User: How can a nanobody grip a site built largely of β-strands, where polar backbone groups lie beside greasy aromatic rings? The target is a WD40 repeat domain-containing protein from Shewanella algicola.

Target sequence: MISSFSRPQQITSVSFDDANRRLFIADALDNNVIIDTQTTQSVSHLDYLERYRYFRQALFVNHGKNLITATSKQSVIYWDTSSGKELFHWDITAYNAGTTVFSMVMKPNGKLLTLSSNGALETWSL

Starting nanobody: DVQLQASGGGSVQAGGSLRLSCVASQNLLSFTEVGWYRQVPGSQRERVALIVGTITGYAGSVEGRFTISRDNAKNSIYLQMNNLKPEDSAVYYCRAKLRRIYWGQGTQVTVSS

Computed backbone of the complex, before any changes:
Amino acid sequence: MISSFSRPQQITSVSFDDANRRLFIADALDNNVIIDTQTTQSVSHLDYLERYRYFRQALFVNHGKNLITATSKQSVIYWDTSSGKELFHWDITAYNAGTTVFSMVMKPNGKLLTLSSNGALETWSL
Amino acid sequence: DVQLQASGGGSVQAGGSLRLSCVASQNLLSFTEVGWYRQVPGSQRERVALIVGTITGYAGSVEGRFTISRDNAKNSIYLQMNNLKPEDSAVYYCRAKLRRIYWGQGTQVTVSS
């Protein structure tokens, strides 16, 4: 499948969950779209407008009903996929202003594991 | 004007358990987040456990062994620490956020091998 943005902008995050027919594409201008991989049509756009706080990490959870994104800073946001609305957000531990979410993964037990750029490893029950 | 009083520390052998308590001088329901931090001499405080709304988070080094909770009727925040290890030895501070951040005075936990 071939997909393109209508605007020339650097993609900052991509997350693919083909088993649940979901693709998330983020860029640096808050063009954050969730796509149905079968129809190639937009499901929603994230209701997000934050200057210079684009997404670098994204993960579909709960069979594609929800999306977790990490900003270019310390924030982690939990989304409703169908509406594109934020449900809640929180910050990882940050020991300095430059701390970012380096990596995140959903463990088999349903907990989120985050690793910060300063080495803090944290688990989260959502 | 908010005071947090931490207690429950002490000395215990490895594998043991301790329960820390933190009593707030006003209603905990108004706090947006509550947590426990720890510090060894010469290091900065590290977050051990956090409650923000329905979200609970733990440092990886304590996950599965420590449990944070709060009892709003008693204006108290707890940290149940099980299977303690020597590297858990530190001064433990409770923290609560309202309009600003409030810290408890700390309680020492010492785990001997």
């Amino acid at each position: 499948m071939i997909s393109s943005f209508s605007r020339p902008q650097q993609i900052t995050s991509v997350s693919f969950d083909d088993a649940n027919r979901r693709l998330f594409i983020a860029d640096a201008l808050d063009n954050n779209v969730i796509i149905d991989t079968q129809t190639t049509q937009s499901v929603s756009h994230l209701d997000y407008l934050e200057r210079y706080r684009y997404f670098r990490q994204a993960l579909f959870v709960n069979h594609g009903k929800n999306l977790i994104t990490a900003t270019s800073k310390q924030s982690v946001i939990y989304w409703d996929t169908s509406s594109g609305k934020e449900l809640f957000h929180w910050d990882i531990t940050a020991y300095n202003a430059g701390t970012t979410v380096f990596s995140m993964v959903m463990k088999p037990n349903g907990k989120l594991l985050t690793l910060s750029s300063n080495g803090a490893l944290e688990t989260w029950s959502l | 004007d908010v005071q947090l009083q931490a207690s429950g520390g002490g000395s215990v052998q490895a594998g043991g358990s301790l329960r820390l308590s933190c009593v707030a001088s006003q209603n905990l329901l108004s706090f947006t987040e509550v947590g426990w931090y720890r510090q060894v001499p010469g290091s900065q405080r590290e977050r051990v456990a956090l409650i923000v709304g329905t979200i609970t988070g733990y440092a990886g080094s304590v996950e599965g062994r420590f449990t944070i909770s709060r009892d709003n009727a008693k204006n108290s925040i707890y940290l149940q620490m099980n299977n303690l290890k020597p590297e858990d030895s530190a001064v433990y501070y409770c923290r609560a956020k309202l309009r600003r951040i409030y810290w408890g005075q700390g309680t020492q936990v010492t785990v001997s091998s």

Reply: All structures and binding outcomes here are computed, not measured. Numbering runs sequentially along each chain, with no antibody scheme. In the starting model, the binder's CDR2 region pairs its backbone with a target strand and rests side chains on the target's Phe88, Trp90 and Trp124. From the framework, Arg47 and Glu63 form salt bridges with the target's Glu122 and Lys111, respectively.

User: The binder's Ile55 packs against target Phe88 and Trp90, and its Tyr58 makes a backbone hydrogen bond with target Thr123. Does I55Y+Y58N impair predicted binding?

Reply: Yes, severely, so the start remains the running best. No reliable pose emerges. Tyrosine may be too bulky among the target's rings, though Asn58 could also be responsible.

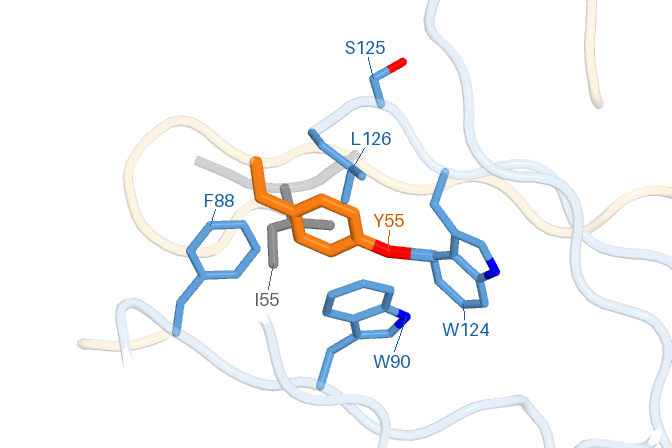
I55Y near target Phe88, Trp90 and Trp124, with the old side chain gray, the new one orange and target residues blue. These views use one predicted model apiece and draw its polar contacts as dashes; the description keeps to bonds found in a majority of the models.

User: Binder Thr56 pairs its backbone with target Ser125, while Ala59 grazes target Leu121 and Glu122. What is the predicted effect of T56I+A59N?

Reply: Favourable: binding improves, and this becomes the running best. Both positions keep their contacts. Isoleucine retains threonine's strand-friendly β-branch but is greasier, which may help, although this step cannot separate the edits.

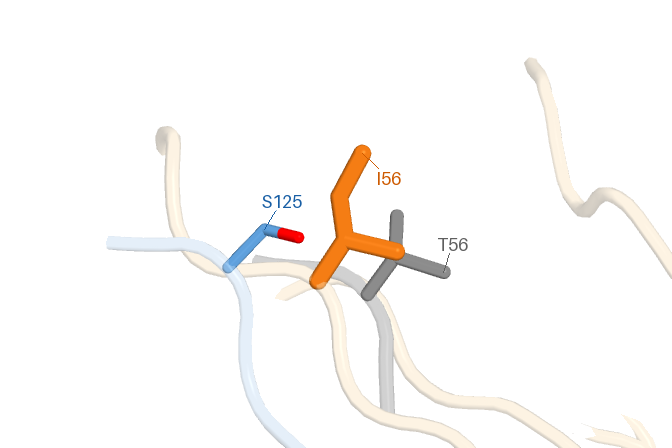
T56I beside target Ser125.

User: Binder Leu28 has no lasting target contact, and Asn59 brushes target Leu121 and Glu122. Which way does predicted affinity move with L28I+N59A?

Reply: It stays about level, and neither edit is kept. Ile28 makes no steady contact, and Ala59 brushes the same pair. Asparagine seems dispensable, pointing to Ile56 as the source of the earlier gain.

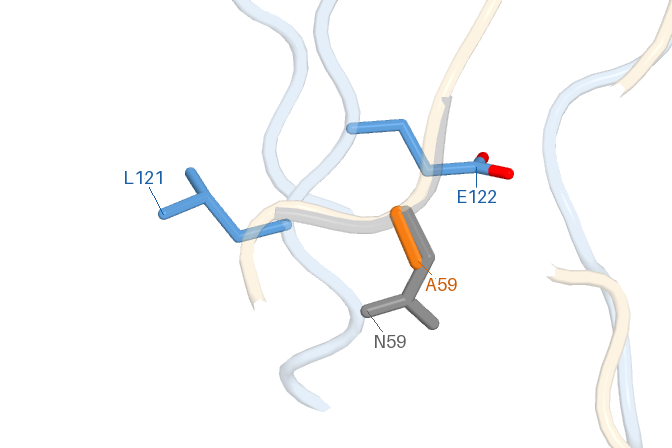
N59A beside target Leu121 and Glu122.

User: Binder Thr54 lightly touches target Phe88, Ser125 and Leu126, and Ile56 bonds to Ser125's backbone. Does T54F+I56Y improve modelled recognition?

Reply: No, recognition worsens, and the pair is dropped. Tyr56 keeps the backbone bond, but Phe54 no longer touches Phe88. Trading β-branched side chains for large rings may suit this stretch poorly.

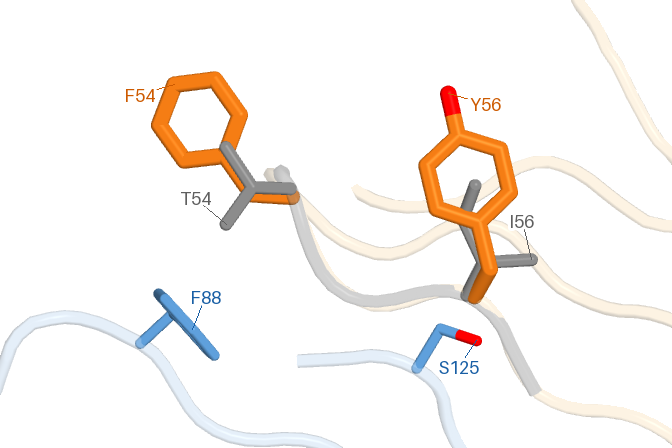
T54F and I56Y with target Phe88 and Ser125.

User: Binder Tyr58 pairs with target Thr123, and Arg100 has no steady contact. Do the predictions advise avoiding Y58G+R100G?

Reply: Here, yes: predicted binding drops sharply. Gly58 keeps the backbone bond and Gly100 makes no lasting contact, while binder Gln44 loses its packing against target Tyr95. These contacts do little to explain so large a fall.

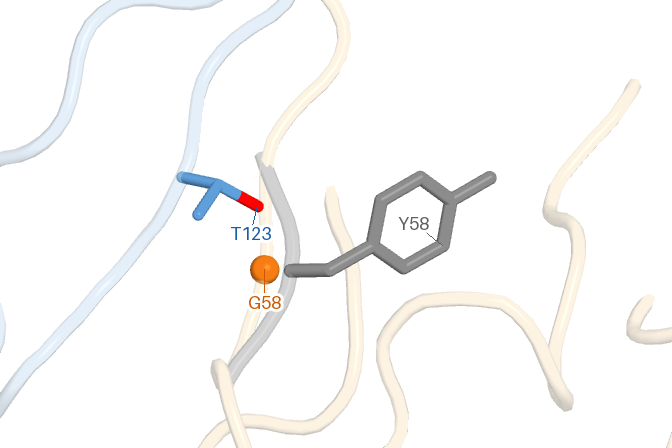
Y58G beside target Thr123.

User: Binder Asn59 skims target Leu121 and Glu122, while Leu98 in CDR3 has no stable contact. Does N59A+L98G impair predicted binding?

Reply: No, it is left essentially intact, and the running best stands. Ala59 skims the same residues and Gly98 makes no steady contact, so neither original side chain seems needed here.

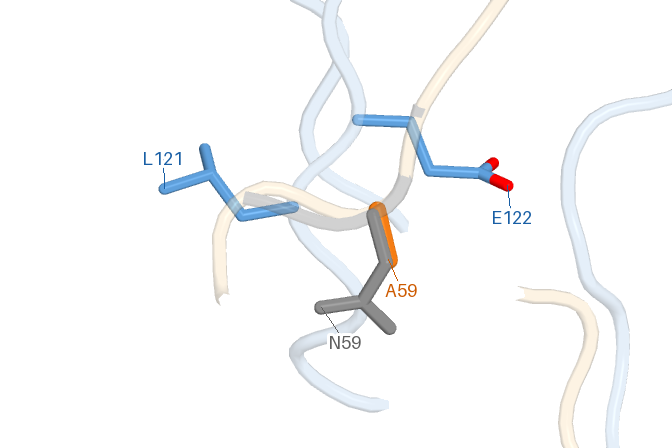
N59A next to target Leu121 and Glu122.

User: How would you characterise Y58G+N59A+R100G? In the binder, Tyr58 bonds to target Thr123, Asn59 grazes target Leu121 and Glu122, and Arg100 has no regular partner.

Reply: Unfavourable: predicted binding suffers, so it is set aside. The contacts at these positions are unchanged and offer no explanation. The loss is smaller than with Y58G+R100G alone, hinting that alanine at 59 suits this combination better.

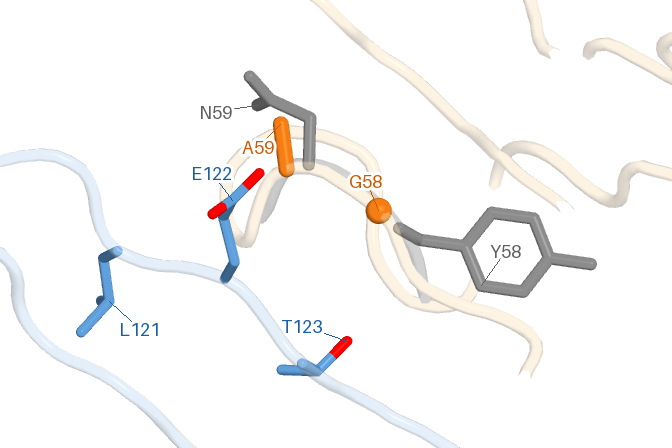
Y58G and N59A along target Leu121, Glu122 and Thr123.

User: Binder Leu50 rests on target Trp124, Ile55 on target Phe88, Trp90, Trp124 and Leu126, and Asn59 brushes target Leu121 and Glu122. Where does predicted affinity go with L50I+I55S+N59T?

Reply: Steeply downward, and the edits are discarded. The model finds no dependable pose. Small, polar serine probably cannot cover the hydrophobic patch as isoleucine does, though the other edits may contribute.

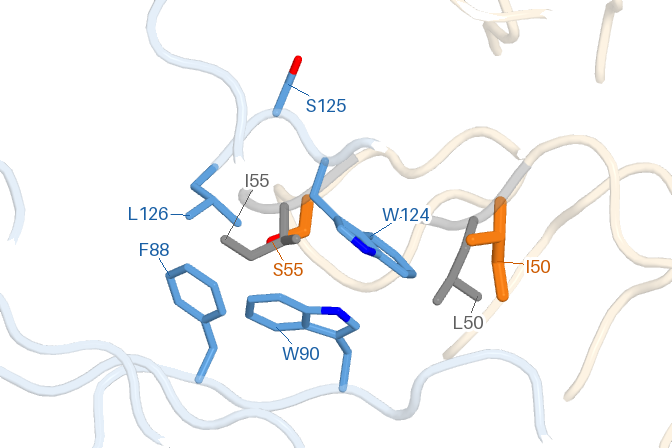
L50I and I55S near target Phe88, Trp90, Trp124 and Leu126.

User: Binder Gly53 has no steady contact, and Ile56 pairs with target Ser125. Does G53P+I56T confer better predicted recognition?

Reply: No, it is far worse, and neither edit stays. Thr56 keeps the backbone bond, and Pro53 finds no lasting partner. Proline may restrict the CDR2 turn, while threonine undoes a probable gain.

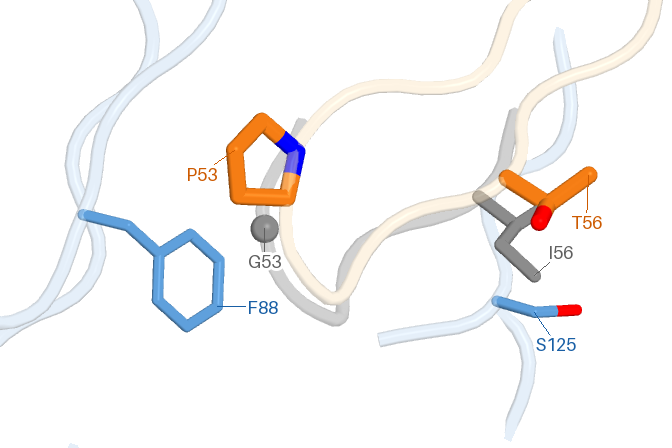
G53P and I56T with target Phe88 and Ser125.

User: Binder Val52 packs against target Trp90, Ile55 sits in the hydrophobic patch, and Tyr58 pairs with target Thr123. Should V52M+I55M+Y58S be avoided?

Reply: Yes, predicted binding drops. Both methionines keep their predecessors' partners, and binder Ser58 and Glu63 each gain a hydrogen bond to Thr123. Flexible methionines may cost more to fix in place than those bonds repay.

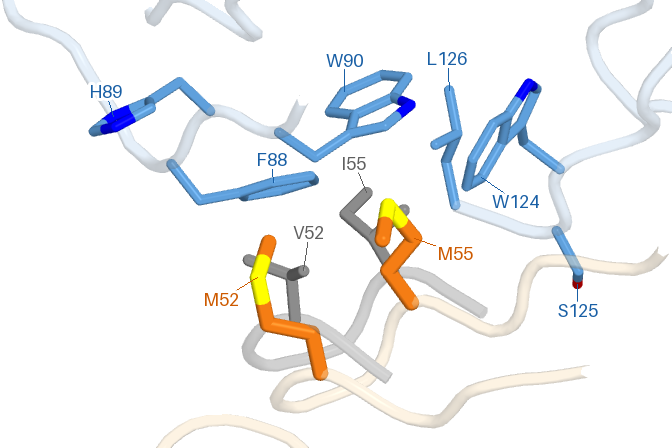
V52M and I55M among target Phe88, Trp90, Trp124 and Leu126.

User: Binder Val34 and Arg100 lack steady target contacts, and Asn59 just reaches target Leu121 and Glu122. Does V34L+N59A+R100G impair modelled binding?

Reply: No, it improves binding, and all three edits enter the running best. No new contact explains this. Leu34 or Gly100 might act through the nanobody's own packing or loop shape, but neither is isolated.

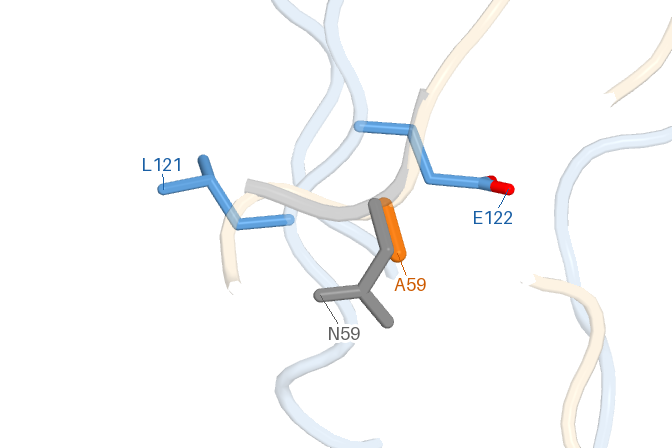
N59A alongside target Leu121 and Glu122.

User: Binder Ser30 has no lasting contact, and Ile56 bonds to the backbone of target Ser125. What effect is expected from S30Y+I56T?

Reply: A strongly unfavourable one, so the running best holds. Tyr30 gains no steady contact, and Thr56 keeps the bond. Another loss involving Thr56 supports isoleucine there, although Tyr30 may share the blame.

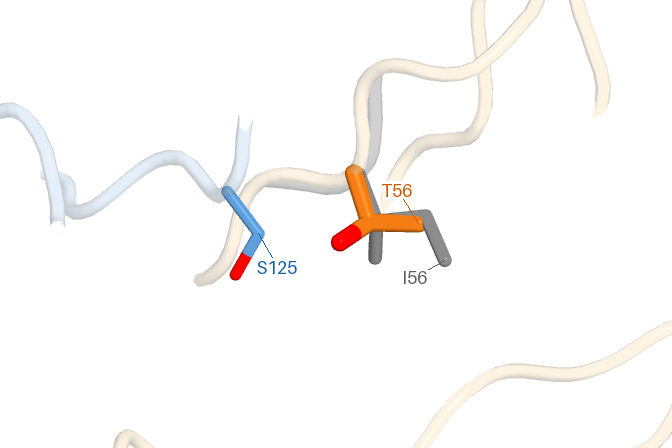
I56T beside target Ser125.

User: Binder Gly53 now grazes target Phe88, while Ile56 and Tyr58 pair with target Ser125 and Thr123. Which way does G53R+I56L+Y58R move predicted affinity?

Reply: Far downward, and it is rejected. No trustworthy pose forms. Long, charged arginines may crowd the site, and leucine lacks the β-branch, but the causes cannot be separated.

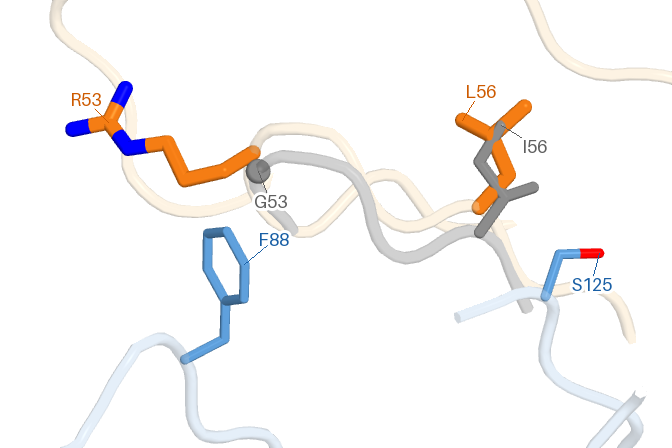
G53R and I56L laid onto the earlier design's pose, with target Phe88 and Ser125.

User: Binder Leu50 packs against target Trp124, Ile55 against target Phe88, Trp90 and Leu126, and Gly57 brushes target Thr123 and Trp124. Does L50V+I55T+G57V improve predicted recognition?

Reply: No, it worsens greatly, and nothing is kept. The model cannot place the binder with confidence. Shorter side chains at 50 and 55 probably cover the rings less well, while Val57 may collide with Trp124.

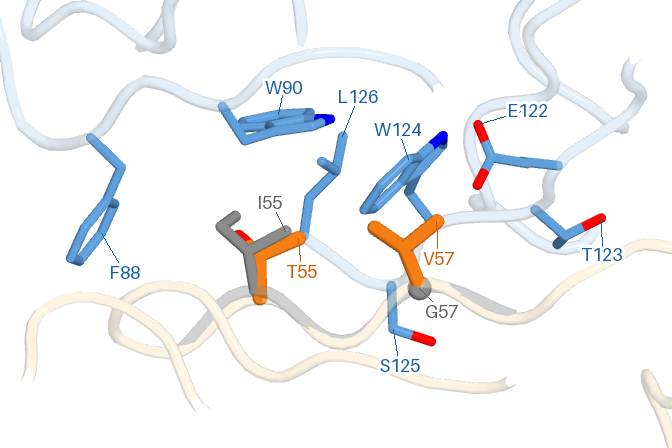
I55T and G57V laid onto the earlier design's pose, near target Phe88, Trp90, Thr123 and Trp124.

User: Binder Tyr58 pairs with target Thr123, and Leu98 has no steady contact. Should Y58G+L98G be avoided?

Reply: No, it boosts predicted binding and becomes the running best. Gly58 keeps the backbone bond, binder Ile55 regains target Trp124, and binder Ser61 forms hydrogen bonds with Thr123. The binder's Gln44, Gly60 and Glu63 lose their contacts with the target's Tyr95, Leu121 and Lys111, respectively.

Removing the ring may let the binder settle differently. Yet Y58G featured in earlier losses, so any benefit seems to depend on Leu34, Gly98 or both.

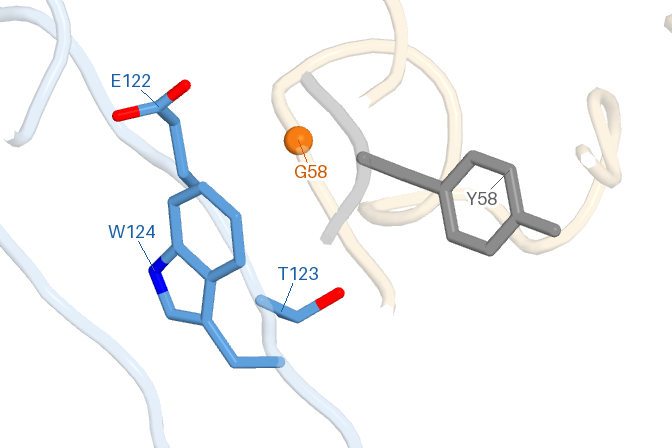
Y58G beside target Glu122, Thr123 and Trp124.

User: Binder Val52 now rests on target Phe88, and Gly58 pairs with target Thr123. Does V52I+G58D impair predicted binding?

Reply: Yes, heavily, and both edits are dropped. Ile52 shifts to target Trp90. Asp58 keeps the backbone bond, and binder Gly60 pairs with target Leu121 again. However, binder Leu50, Thr54 and Ile55 lose their packing against target Trp90, Phe88 and Tyr78, respectively. Extra bulk or the new charge may unseat the hydrophobic cluster.

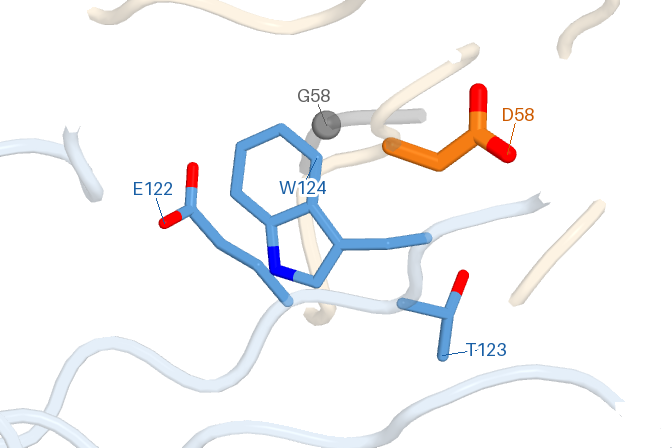
G58D near target Glu122, Thr123 and Trp124.

User: Binder Leu50 covers target Trp90 and Trp124, Gly58 pairs with target Thr123, and Ala59 grazes target Leu121 and Glu122. How would you characterise L50N+G58D+A59S?

Reply: Very unfavourable for predicted binding, so the running best stands. No convincing pose remains. Polar asparagine is probably a poor partner for the tryptophans, and Asp58 again accompanies a large loss.

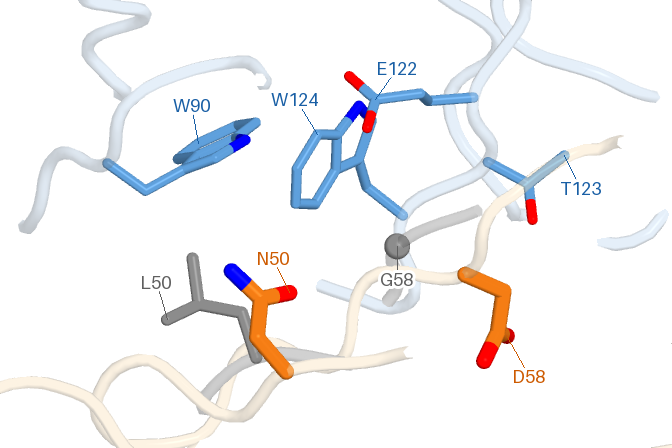
L50N and G58D with target Trp90, Glu122, Thr123 and Trp124.

User: Binder Ile56 and Gly58 pair with target Ser125 and Thr123. Which direction does predicted affinity take with I56T+G58Y?

Reply: Downward, so neither edit is kept. Both backbone bonds survive. Binder Gly60 regains target Leu121, and Glu63 regains target Lys111 and Thr123, but the binder's Ile55 loses Trp124 and its Ser61 loses Thr123. Tyrosine seems to restore the earlier seating, though Thr56 may also contribute to the loss.

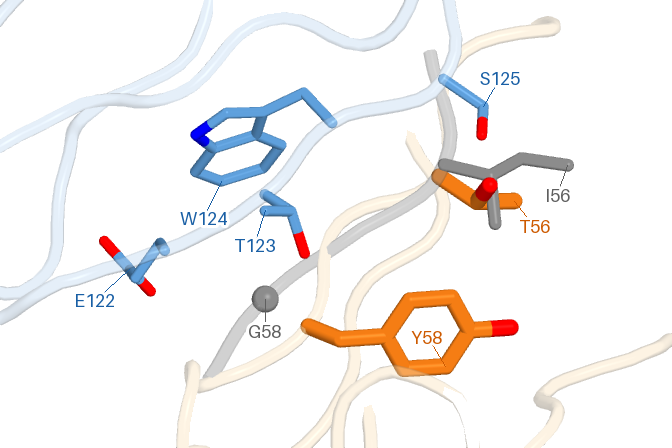
I56T and G58Y along target Glu122, Thr123, Trp124 and Ser125.

User: Which design comes out best overall?

Reply: The one carrying V34L+T56I+Y58G+L98G+R100G. It is predicted to bind far better than the start, with a confidently modelled interface.

Final sequence: DVQLQASGGGSVQAGGSLRLSCVASQNLLSFTELGWYRQVPGSQRERVALIVGTIIGGAGSVEGRFTISRDNAKNSIYLQMNNLKPEDSAVYYCRAKGRGIYWGQGTQVTVSS

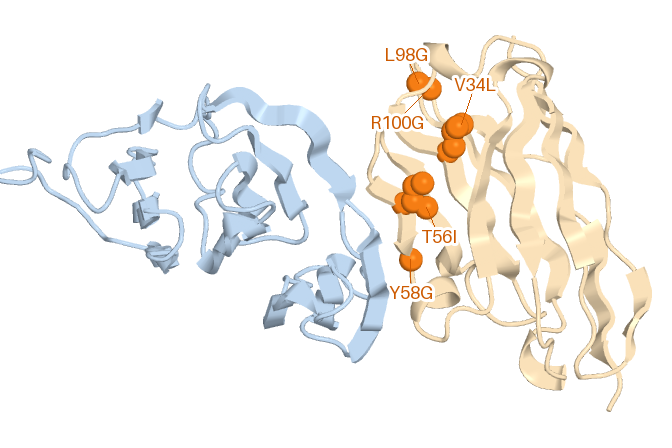
The whole final complex, with the target pale blue, the binder pale orange and side chains that differ from the start as orange spheres.

User: What does this target want from a binder?

Reply: The predictions favour strand pairing beside compact hydrophobic packing. Binder positions 56 and 58 bond to the backbone of target Ser125 and Thr123. Isoleucine is preferred at 56, and glycine works at 58 in the company of Leu34, Gly98 and Gly100.

Binder Ile55 anchors the patch of target Tyr78, Phe88, Trp90, Trp124 and Leu126, with Leu50 on the tryptophans and Val52 and Thr54 on Phe88. From the framework, Ser61 hydrogen-bonds to target Thr123, Val62 packs against target Leu121 and Glu122, and Arg47 engages Glu122 and the backbone of target Asp91.

The predictions disfavour smaller or polar side chains at binder positions 50 and 55, rings at 54 to 56, threonine at 56, charge at 58, and replacing Gly53 or Gly57. Each warning comes from combined edits, so the blame on any single residue remains an inference.